# Mutational analysis of a nanobody against a bacterial GIY-YIG protein

The target is a bacterial GIY-YIG domain-containing protein.

Target sequence: MFYTYVLRSRKNQKLYYGYTNNLEKRIVEHNSGKDDFTRHNGPWDLVYFEEFTLKTEALKQERFFKSGKGREYVRGKLNNFQIGE

Starting nanobody, numbered sequentially along the chain: EVKLVESGGGLVQPGGSLRLSCAASGFTSKIYTTGWYRQTPGKQRDLVADITSFGIIDYGDSVKGRFTISRDNTKNTVYLQMNSLKPEDTAVYYCARFAIEPGRLFLYWGQGTQVTVSS

Computed backbone of the complex, before any changes:
Amino acid sequence: MFYTYVLRSRKNQKLYYGYTNNLEKRIVEHNSGKDDFTRHNGPWDLVYFEEFTLKTEALKQERFFKSGKGREYVRGKLNNFQIGE
Amino acid sequence: EVKLVESGGGLVQPGGSLRLSCAASGFTSKIYTTGWYRQTPGKQRDLVADITSFGIIDYGDSVKGRFTISRDNTKNTVYLQMNSLKPEDTAVYYCARFAIEPGRLFLYWGQGTQVTVSS
Repeated sequence: MFYTYVLRSRKNQKLYYGYTNNLEKRIVEHNSGKDDFTRHNGPWDLVYFEEFTLKTEALKQERFFKSGKGREYVRGKLNNFQIGE
Repeated sequence: EVKLVESGGGLVQPGGSLRLSCAASGFTSKIYTTGWYRQTPGKQRDLVADITSFGIIDYGDSVKGRFTISRDNTKNTVYLQMNSLKPEDTAVYYCARFAIEPGRLFLYWGQGTQVTVSS
């Protein structure tokens, strides 16, 4: 399985868009301080992801998320929670 | 049925302690954040503390050093230990869980539990 994901910085509310084949490991890495960019803007919350069986589809979706239209799509998802019963 | 059930609120003197519990049931999501929020009349709900399913913890500035969030995954329960309580901590405390599935986001709230810090 391949994942296209969105993180939100608790420090400044900026979004980070990424792709991985191991979502849990990648999130831990972003919050562990190993990467200068993610350490500088951490801590990070995973706030959205989509799942794909094909790597090429996940990479295409990552490029979409990073586009102007994709950012609007993501913000729509983040603003429209399903209310639990 | 998906539920969050808070317990442990009550009346306590300044300087006292309380422990809140949030028991979760019926959840299937493996990726989530559970937290405590508090609300006084006429104000928005403010983050007190939260903990992710990956074990990442954060606190509101006004409670750092006095409150501790923890979890027991075997009981699917999140705790808030509140020490050195002040009258300013008086509020309704809500447990909330933000659950993430592929392409879908869910937000669940508990019913709230009253904490009153008064002489």

The structures and binding effects described here, however plausible, are computed predictions and have not been measured.

Mutant 1. In the binder's CDR3 loop, leucine 105 is changed to isoleucine and tyrosine 108 to histidine. Leu105 rests against target Tyr48, Leu78 and Phe81 and pairs its backbone with Gln82, while Tyr108 touches target Gly84. As a variant of the starting design, this mutant is predicted to be about equally effective, and it is not kept. His108 adds contact with target Glu85, but binder residues 105 and 107 lose their backbone hydrogen bonds to Gln82. These changes may offset each other.

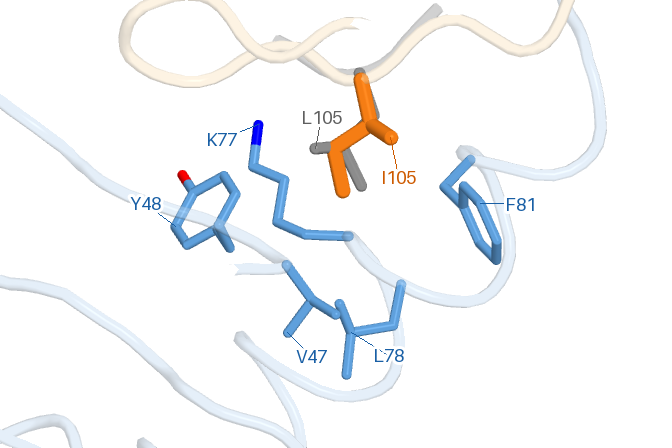
Leucine 105 (gray) to isoleucine (orange), with target Tyr48, Leu78 and Phe81 (blue). In every panel, a dashed line is a polar contact in that particular model; the discussion ignores those that don't recur across predictions.

Mutant 2. Glycine 103, whose backbone hydrogen-bonds to that of target Phe49, is changed to tyrosine. The Tyr103 variant is a weaker predicted binder than the starting design. It cannot be placed reliably on the target, but a large ring may obstruct the close backbone approach that glycine allows.

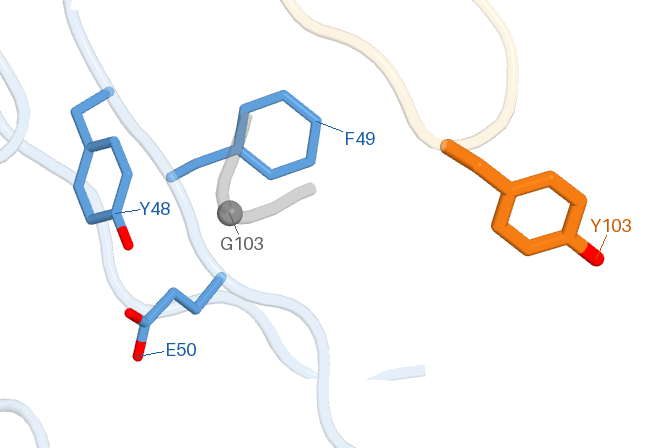
Glycine 103 to tyrosine, laid onto the earlier design's pose, with target Tyr48, Phe49 and Glu50.

Mutant 3. Glutamate 101, which only grazes target Phe49, is changed to lysine. Once lysine is introduced, modelled binding becomes neither appreciably tighter nor weaker, and Glu101 stays. Lys101 makes the same marginal contact, which suggests that neither charge has a partner in this design.

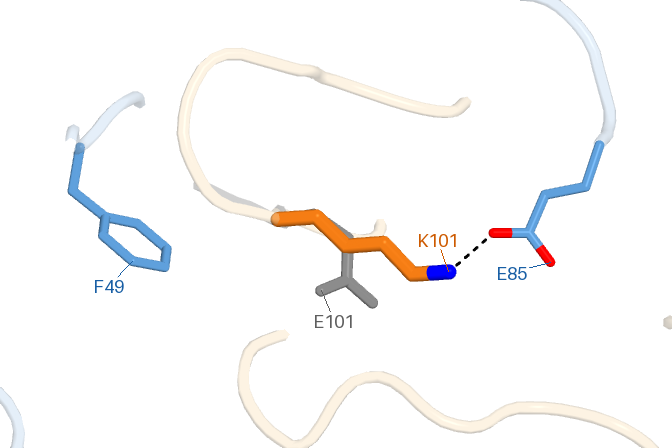
Glutamate 101 to lysine, with target Phe49 and Glu85.

Mutant 4. Aspartate 58 is changed to glutamate and isoleucine 100 to methionine. Asp58, in CDR2, forms a salt bridge with target Arg10, and Ile100, in CDR3, lies on target Leu46, Val47 and Phe49. The pair lowers predicted affinity relative to the starting design. Both replacements are longer and more flexible, but without a dependable model of the complex neither can be blamed.

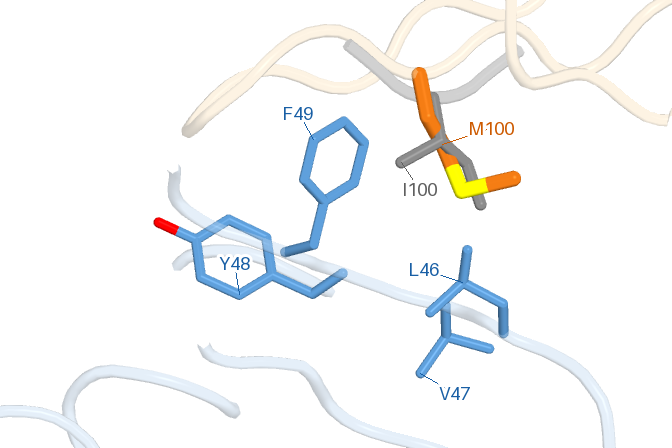
Isoleucine 100 to methionine, with target Leu46, Val47, Tyr48 and Phe49.

Mutant 5. Aspartate 50 is changed to glutamine and glutamate 101 to methionine. Asp50, in CDR2, also forms a salt bridge with target Arg10, whereas Glu101 merely brushes target Phe49. Modelled with the target, this variant is seemingly a weaker binder than the starting design. Its placement is uncertain. Losing the charge opposite Arg10 is a possible cause, although the mutations are not separated.

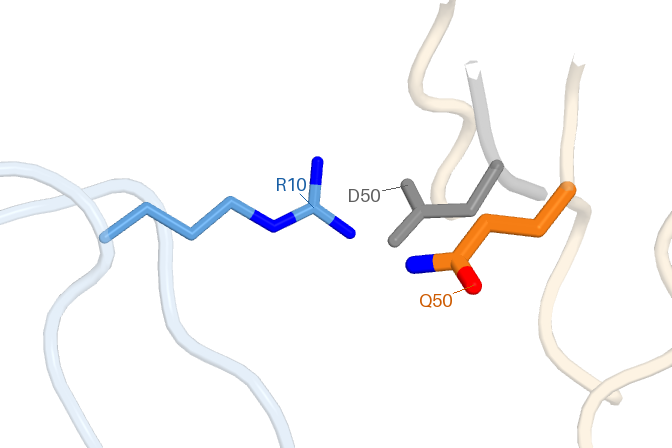
Aspartate 50 to glutamine, with target Arg10.

Mutant 6. Leucine 105, which sits against target Tyr48, Leu78 and Phe81, is changed to arginine. As a variant of the starting design, this is a stronger predicted binder, and it becomes the best design so far. Arg105 keeps those contacts and adds hydrogen bonds to the target backbone at Val47 and Leu78. Its long stem probably stands in for leucine while its polar tip anchors the loop, outweighing the like charge of nearby target Arg8.

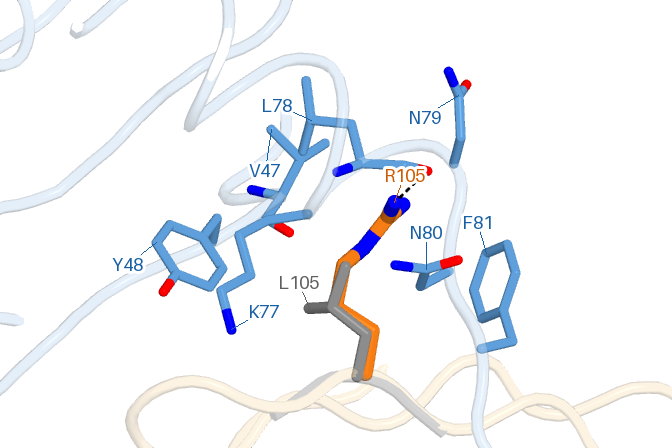
Leucine 105 to arginine, with target Val47, Tyr48, Leu78 and Phe81.

Mutant 7. Threonine 52, a CDR2 residue in light contact with target Arg10 and Asp45, is changed to aspartate. The Asp52 variant is computed to be a weaker binder than the best design so far. The new side chain finds no lasting contact, perhaps because repulsion from Asp45 counters any attraction to Arg10.

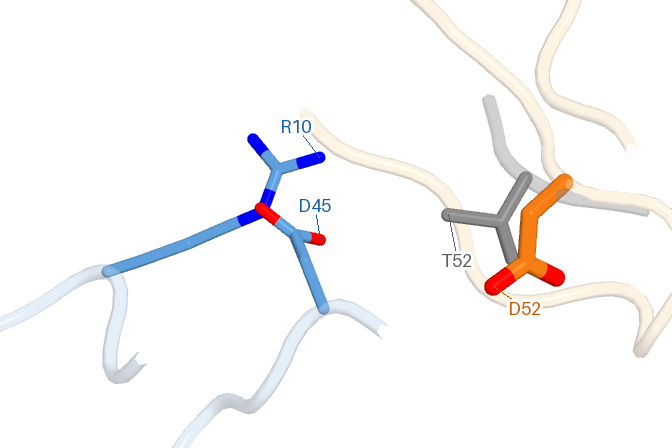
Threonine 52 to aspartate, with target Arg10 and Asp45.

Mutant 8. Arginine 105, which hydrogen-bonds to the target backbone at Val47 and Leu78, is changed to tyrosine. Once tyrosine is introduced, predicted binding becomes far weaker than that of the best design so far. No trustworthy bound structure emerges, but a rigid ring is unlikely to reproduce the flexible reach and hydrogen bonding of arginine.

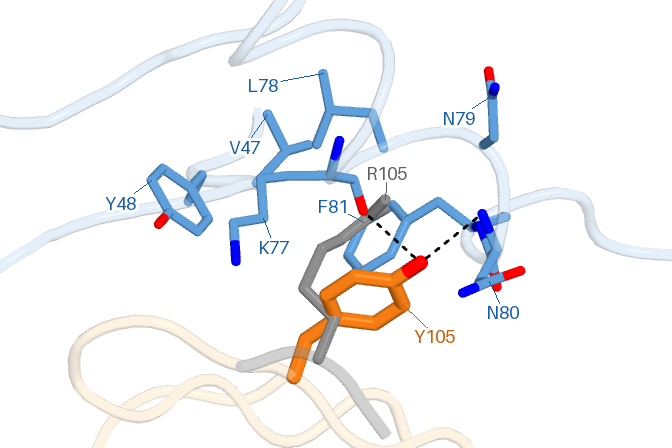
Arginine 105 to tyrosine, with target Val47, Tyr48, Leu78 and Phe81.

Mutant 9. Isoleucine 56 is changed to alanine and tyrosine 108 to leucine. Ile56, in CDR2, contacts Asn31 on a target helix, and Tyr108 contacts target Gly84. Together the mutations reduce expected affinity below that of the best design so far. Smaller side chains may cover less of the target, although the complex is too uncertain to show which mutation matters.

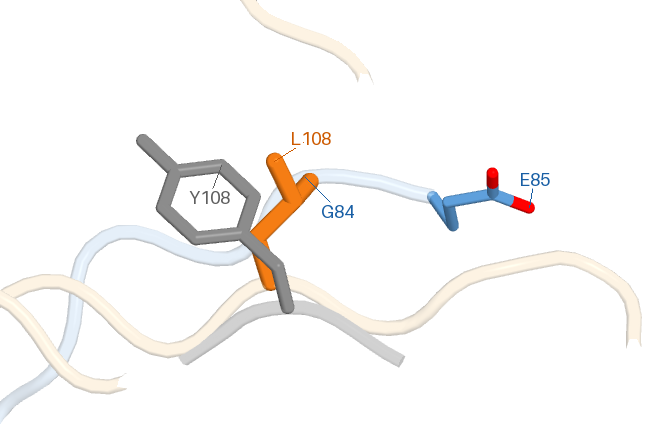
Tyrosine 108 to leucine, with target Gly84 and Glu85.

Mutant 10. Aspartate 58, a salt-bridge partner of target Arg10, is changed to histidine. Modelled in complex, the variant appears to bind more strongly than the best design so far, and His58 is carried forward. It hydrogen-bonds to Arg10 and lies against both that residue and target Pro43. With binder Asp50 still supplying a negative charge, the ring's broader contact may be worth more than another salt bridge.

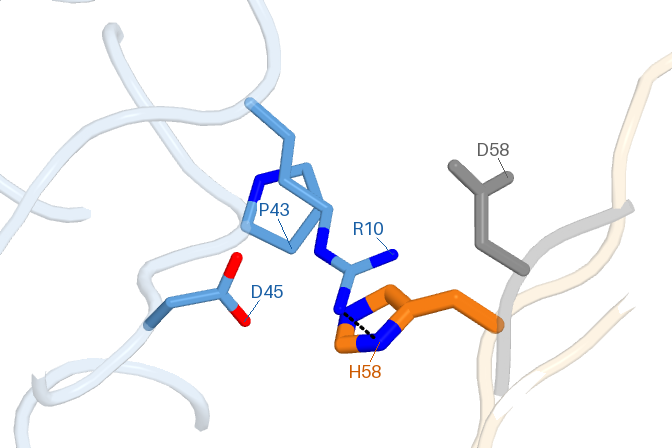
Aspartate 58 to histidine, with target Arg10, Pro43 and Asp45.

Mutant 11. Aspartate 50, paired with target Arg10, is changed to serine, and tyrosine 108, beside target Gly84, to histidine. As a variant of the best design so far, this mutant is predicted to bind about equally well, and neither mutation is kept. Ser50 hydrogen-bonds to Arg10, His108 still touches Gly84, and binder Phe27, Ser29 and Phe106 gain contact with target Glu85. These interactions may compensate for the lost salt bridge.

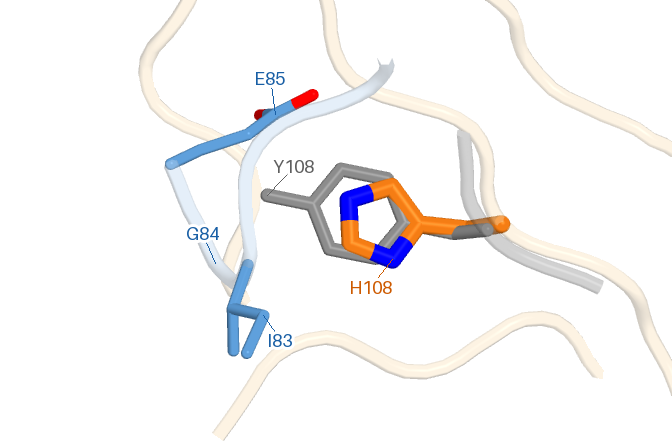
Tyrosine 108 to histidine, with target Ile83, Gly84 and Glu85.

Mutant 12. Glutamate 101, still at the edge of target Phe49, is changed to lysine, now alongside binder Arg105 and His58. The Lys101 variant is a far stronger predicted binder than the best design so far and replaces it. Lys101 hydrogen-bonds to the backbone of target Glu85, which also gains contact with Phe27 and hydrogen bonds with Thr28 in the binder's CDR1. Reversing the charge plausibly draws in this acidic end of the target. The same mutation is neutral in mutant 3, so its value seems to depend on the rest of the binder.

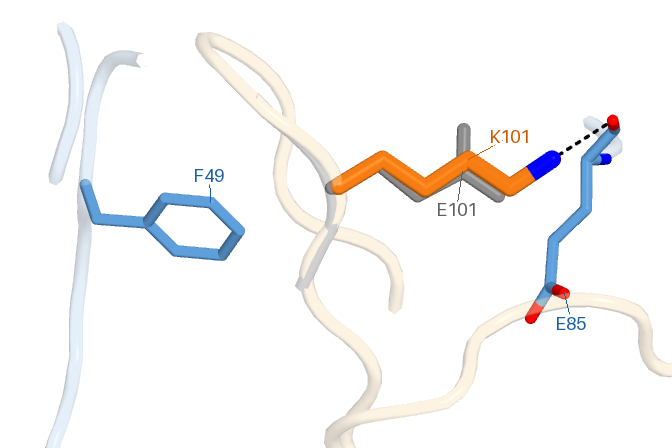
Glutamate 101 to lysine, with target Phe49 and Glu85.

Mutant 13. Alanine 99, a CDR3 residue that scarcely reaches target Glu85, is changed to arginine. The mutation leaves predicted affinity far below that of the best design so far. Arg99 engages Glu85 no better, and binder Thr28 and Ser29 lose their hydrogen bonds to it. The added bulk probably displaces the target's tail despite the complementary charge.

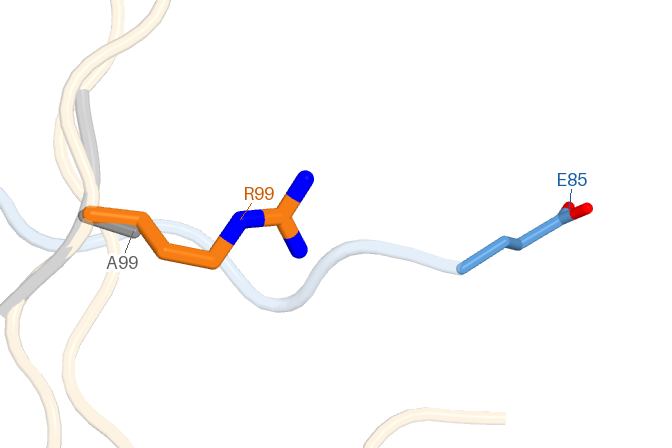
Alanine 99 to arginine, with target Glu85.

Mutant 14. Proline 102, in CDR3 against target Phe49 and Glu51, is changed to leucine. In the modelled complex, this variant appears far weaker than the best design so far. Leu102 makes no stable contact, and binder Phe27 and Thr28 release target Glu85, although binder Ile56 and Ile100 gain some packing. Proline's rigidity may hold the loop in a shape that fits the target strand.

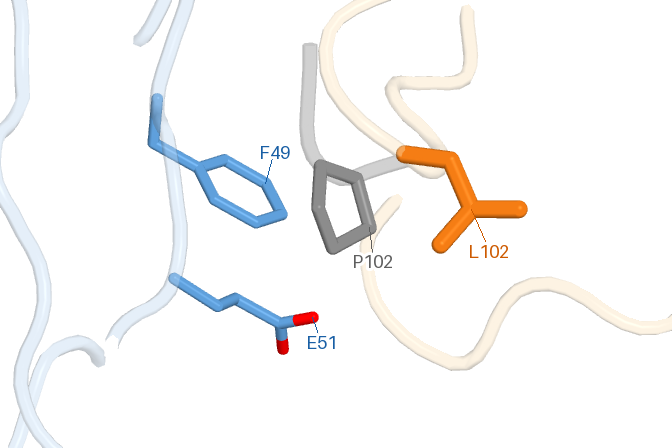
Proline 102 to leucine, with target Phe49 and Glu51.

Mutant 15. Arginine 105, here hydrogen-bonded to the target backbone at Val47, Lys77 and Leu78, is changed to isoleucine. As a variant of the best design so far, this is a far weaker predicted binder. Ile105 still meets target Tyr48, Leu78 and Phe81, but the side-chain hydrogen bonds disappear, as do CDR1 contacts with target Glu85. New backbone bonds from binder Gly103 and Leu107 apparently cannot make up the loss.

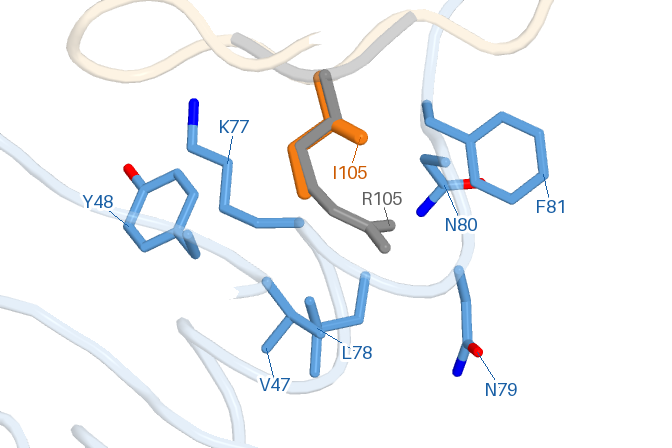
Arginine 105 to isoleucine, with target Val47, Tyr48, Lys77, Leu78 and Phe81.

Mutant 16. Arginine 105, with the same target contacts, is changed to glutamine. The Gln105 variant is expected to be a weaker binder than the best design so far. It keeps a hydrogen bond to the backbone of target Lys77 and contact with Phe81, but no longer reaches Val47, Tyr48 or Leu78. Binder Lys101 also loses its bond to target Glu85. The remaining polar contact may explain why glutamine costs less than isoleucine.

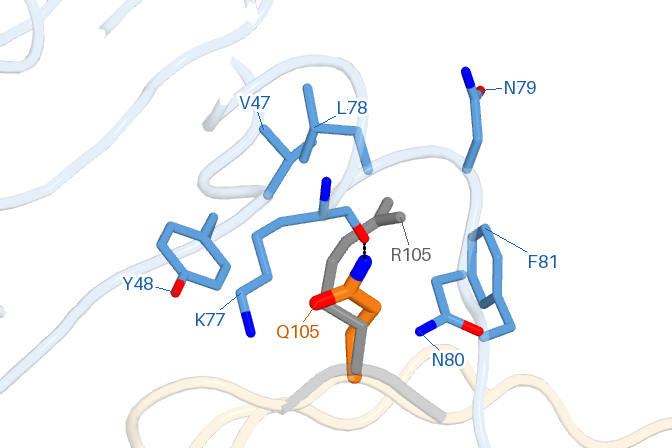
Arginine 105 to glutamine, with target Val47, Tyr48, Lys77, Leu78 and Phe81.

Mutant 17. Lysine 30 is changed to asparagine and isoleucine 100 to leucine. Lys30, in CDR1, has no persistent target contact, while Ile100 covers target Leu46, Val47 and Phe49. Once both are introduced, predicted binding becomes tighter than that of the best design so far, and both are kept. Asn30 remains unengaged, Leu100 additionally reaches target Tyr48, and binder Ile31 loses contact with Leu46. Leucine's branching may suit this strand better, but neither mutation is tested alone.

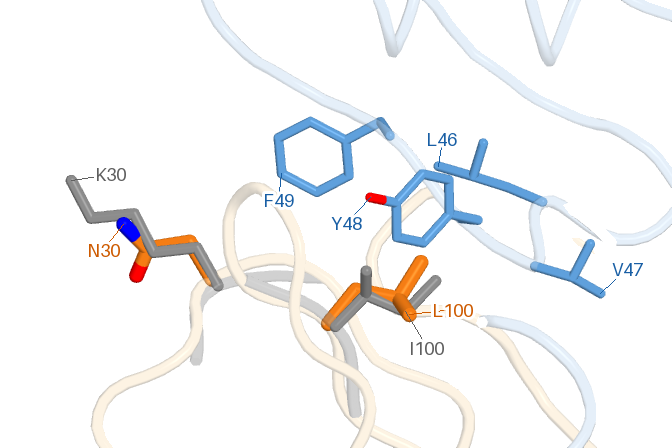
Isoleucine 100 to leucine and lysine 30 to asparagine, with target Leu46, Val47, Tyr48 and Phe49.

Mutant 18. Arginine 105, which spans target Val47, Tyr48, Leu78 and Phe81, is changed to valine. The mutation renders computed binding far weaker than that of the best design so far. Val105 retains only the Phe81 contact and the backbone pairing with target Gln82, and binder Thr28 and Ser29 lose their bonds to target Glu85. Valine seems too short for this site and has no polar tip.

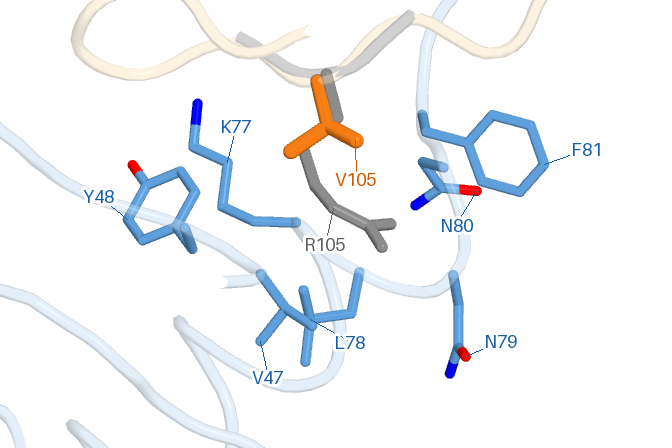
Arginine 105 to valine, with target Val47, Tyr48, Leu78 and Phe81.

The best design overall is mutant 17, which is predicted to bind far more strongly than the starting design and has a confidently modelled interface. It carries lysine 30 to asparagine, aspartate 58 to histidine, isoleucine 100 to leucine, glutamate 101 to lysine and leucine 105 to arginine.

Final sequence: EVKLVESGGGLVQPGGSLRLSCAASGFTSNIYTTGWYRQTPGKQRDLVADITSFGIIHYGDSVKGRFTISRDNTKNTVYLQMNSLKPEDTAVYYCARFALKPGRRFLYWGQGTQVTVSS

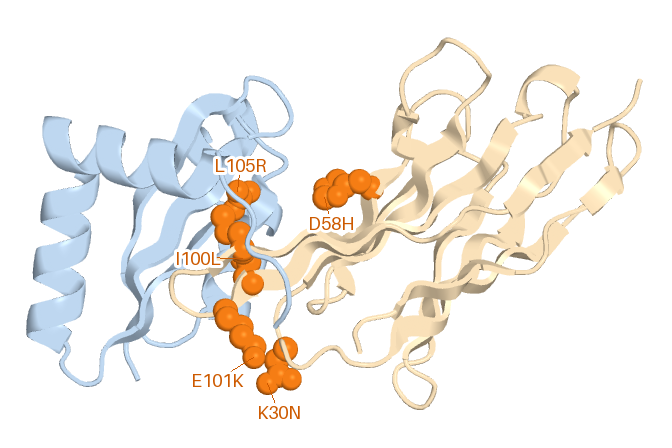
The final complex, with the target in pale blue, the binder in pale orange and the side chains that differ from the start as orange spheres.

The predictions favor a binder whose CDR3 lies along the target strand from Leu46 to Glu51 and also meets the segment from Leu78 to Glu85. Binder position 105 does best with arginine, which combines a long stem against target Tyr48, Leu78 and Phe81 with a tip that hydrogen-bonds to the target backbone. Leucine, isoleucine, valine, tyrosine and glutamine all fare worse. The rest of the favored loop has a branched hydrophobic residue at 100, proline at 102 and glycine at 103, the last pairing with the backbone of target Phe49.

Near target Glu85, the predictions favor lysine at binder position 101, at least when Arg105 and His58 are present, supported by hydrogen bonds from binder Thr28 and Ser29. Near target Arg10, they favor histidine at 58 and a short polar partner at 50, either aspartate or, in the combination tested, serine. Binder Phe54 and Ile56 provide hydrophobic cover for the target helix from Glu24 to Asn31. The predictions argue against aspartate at 52, leucine in place of Pro102, and bulky side chains at 99 or 103, even where the added charge looks complementary.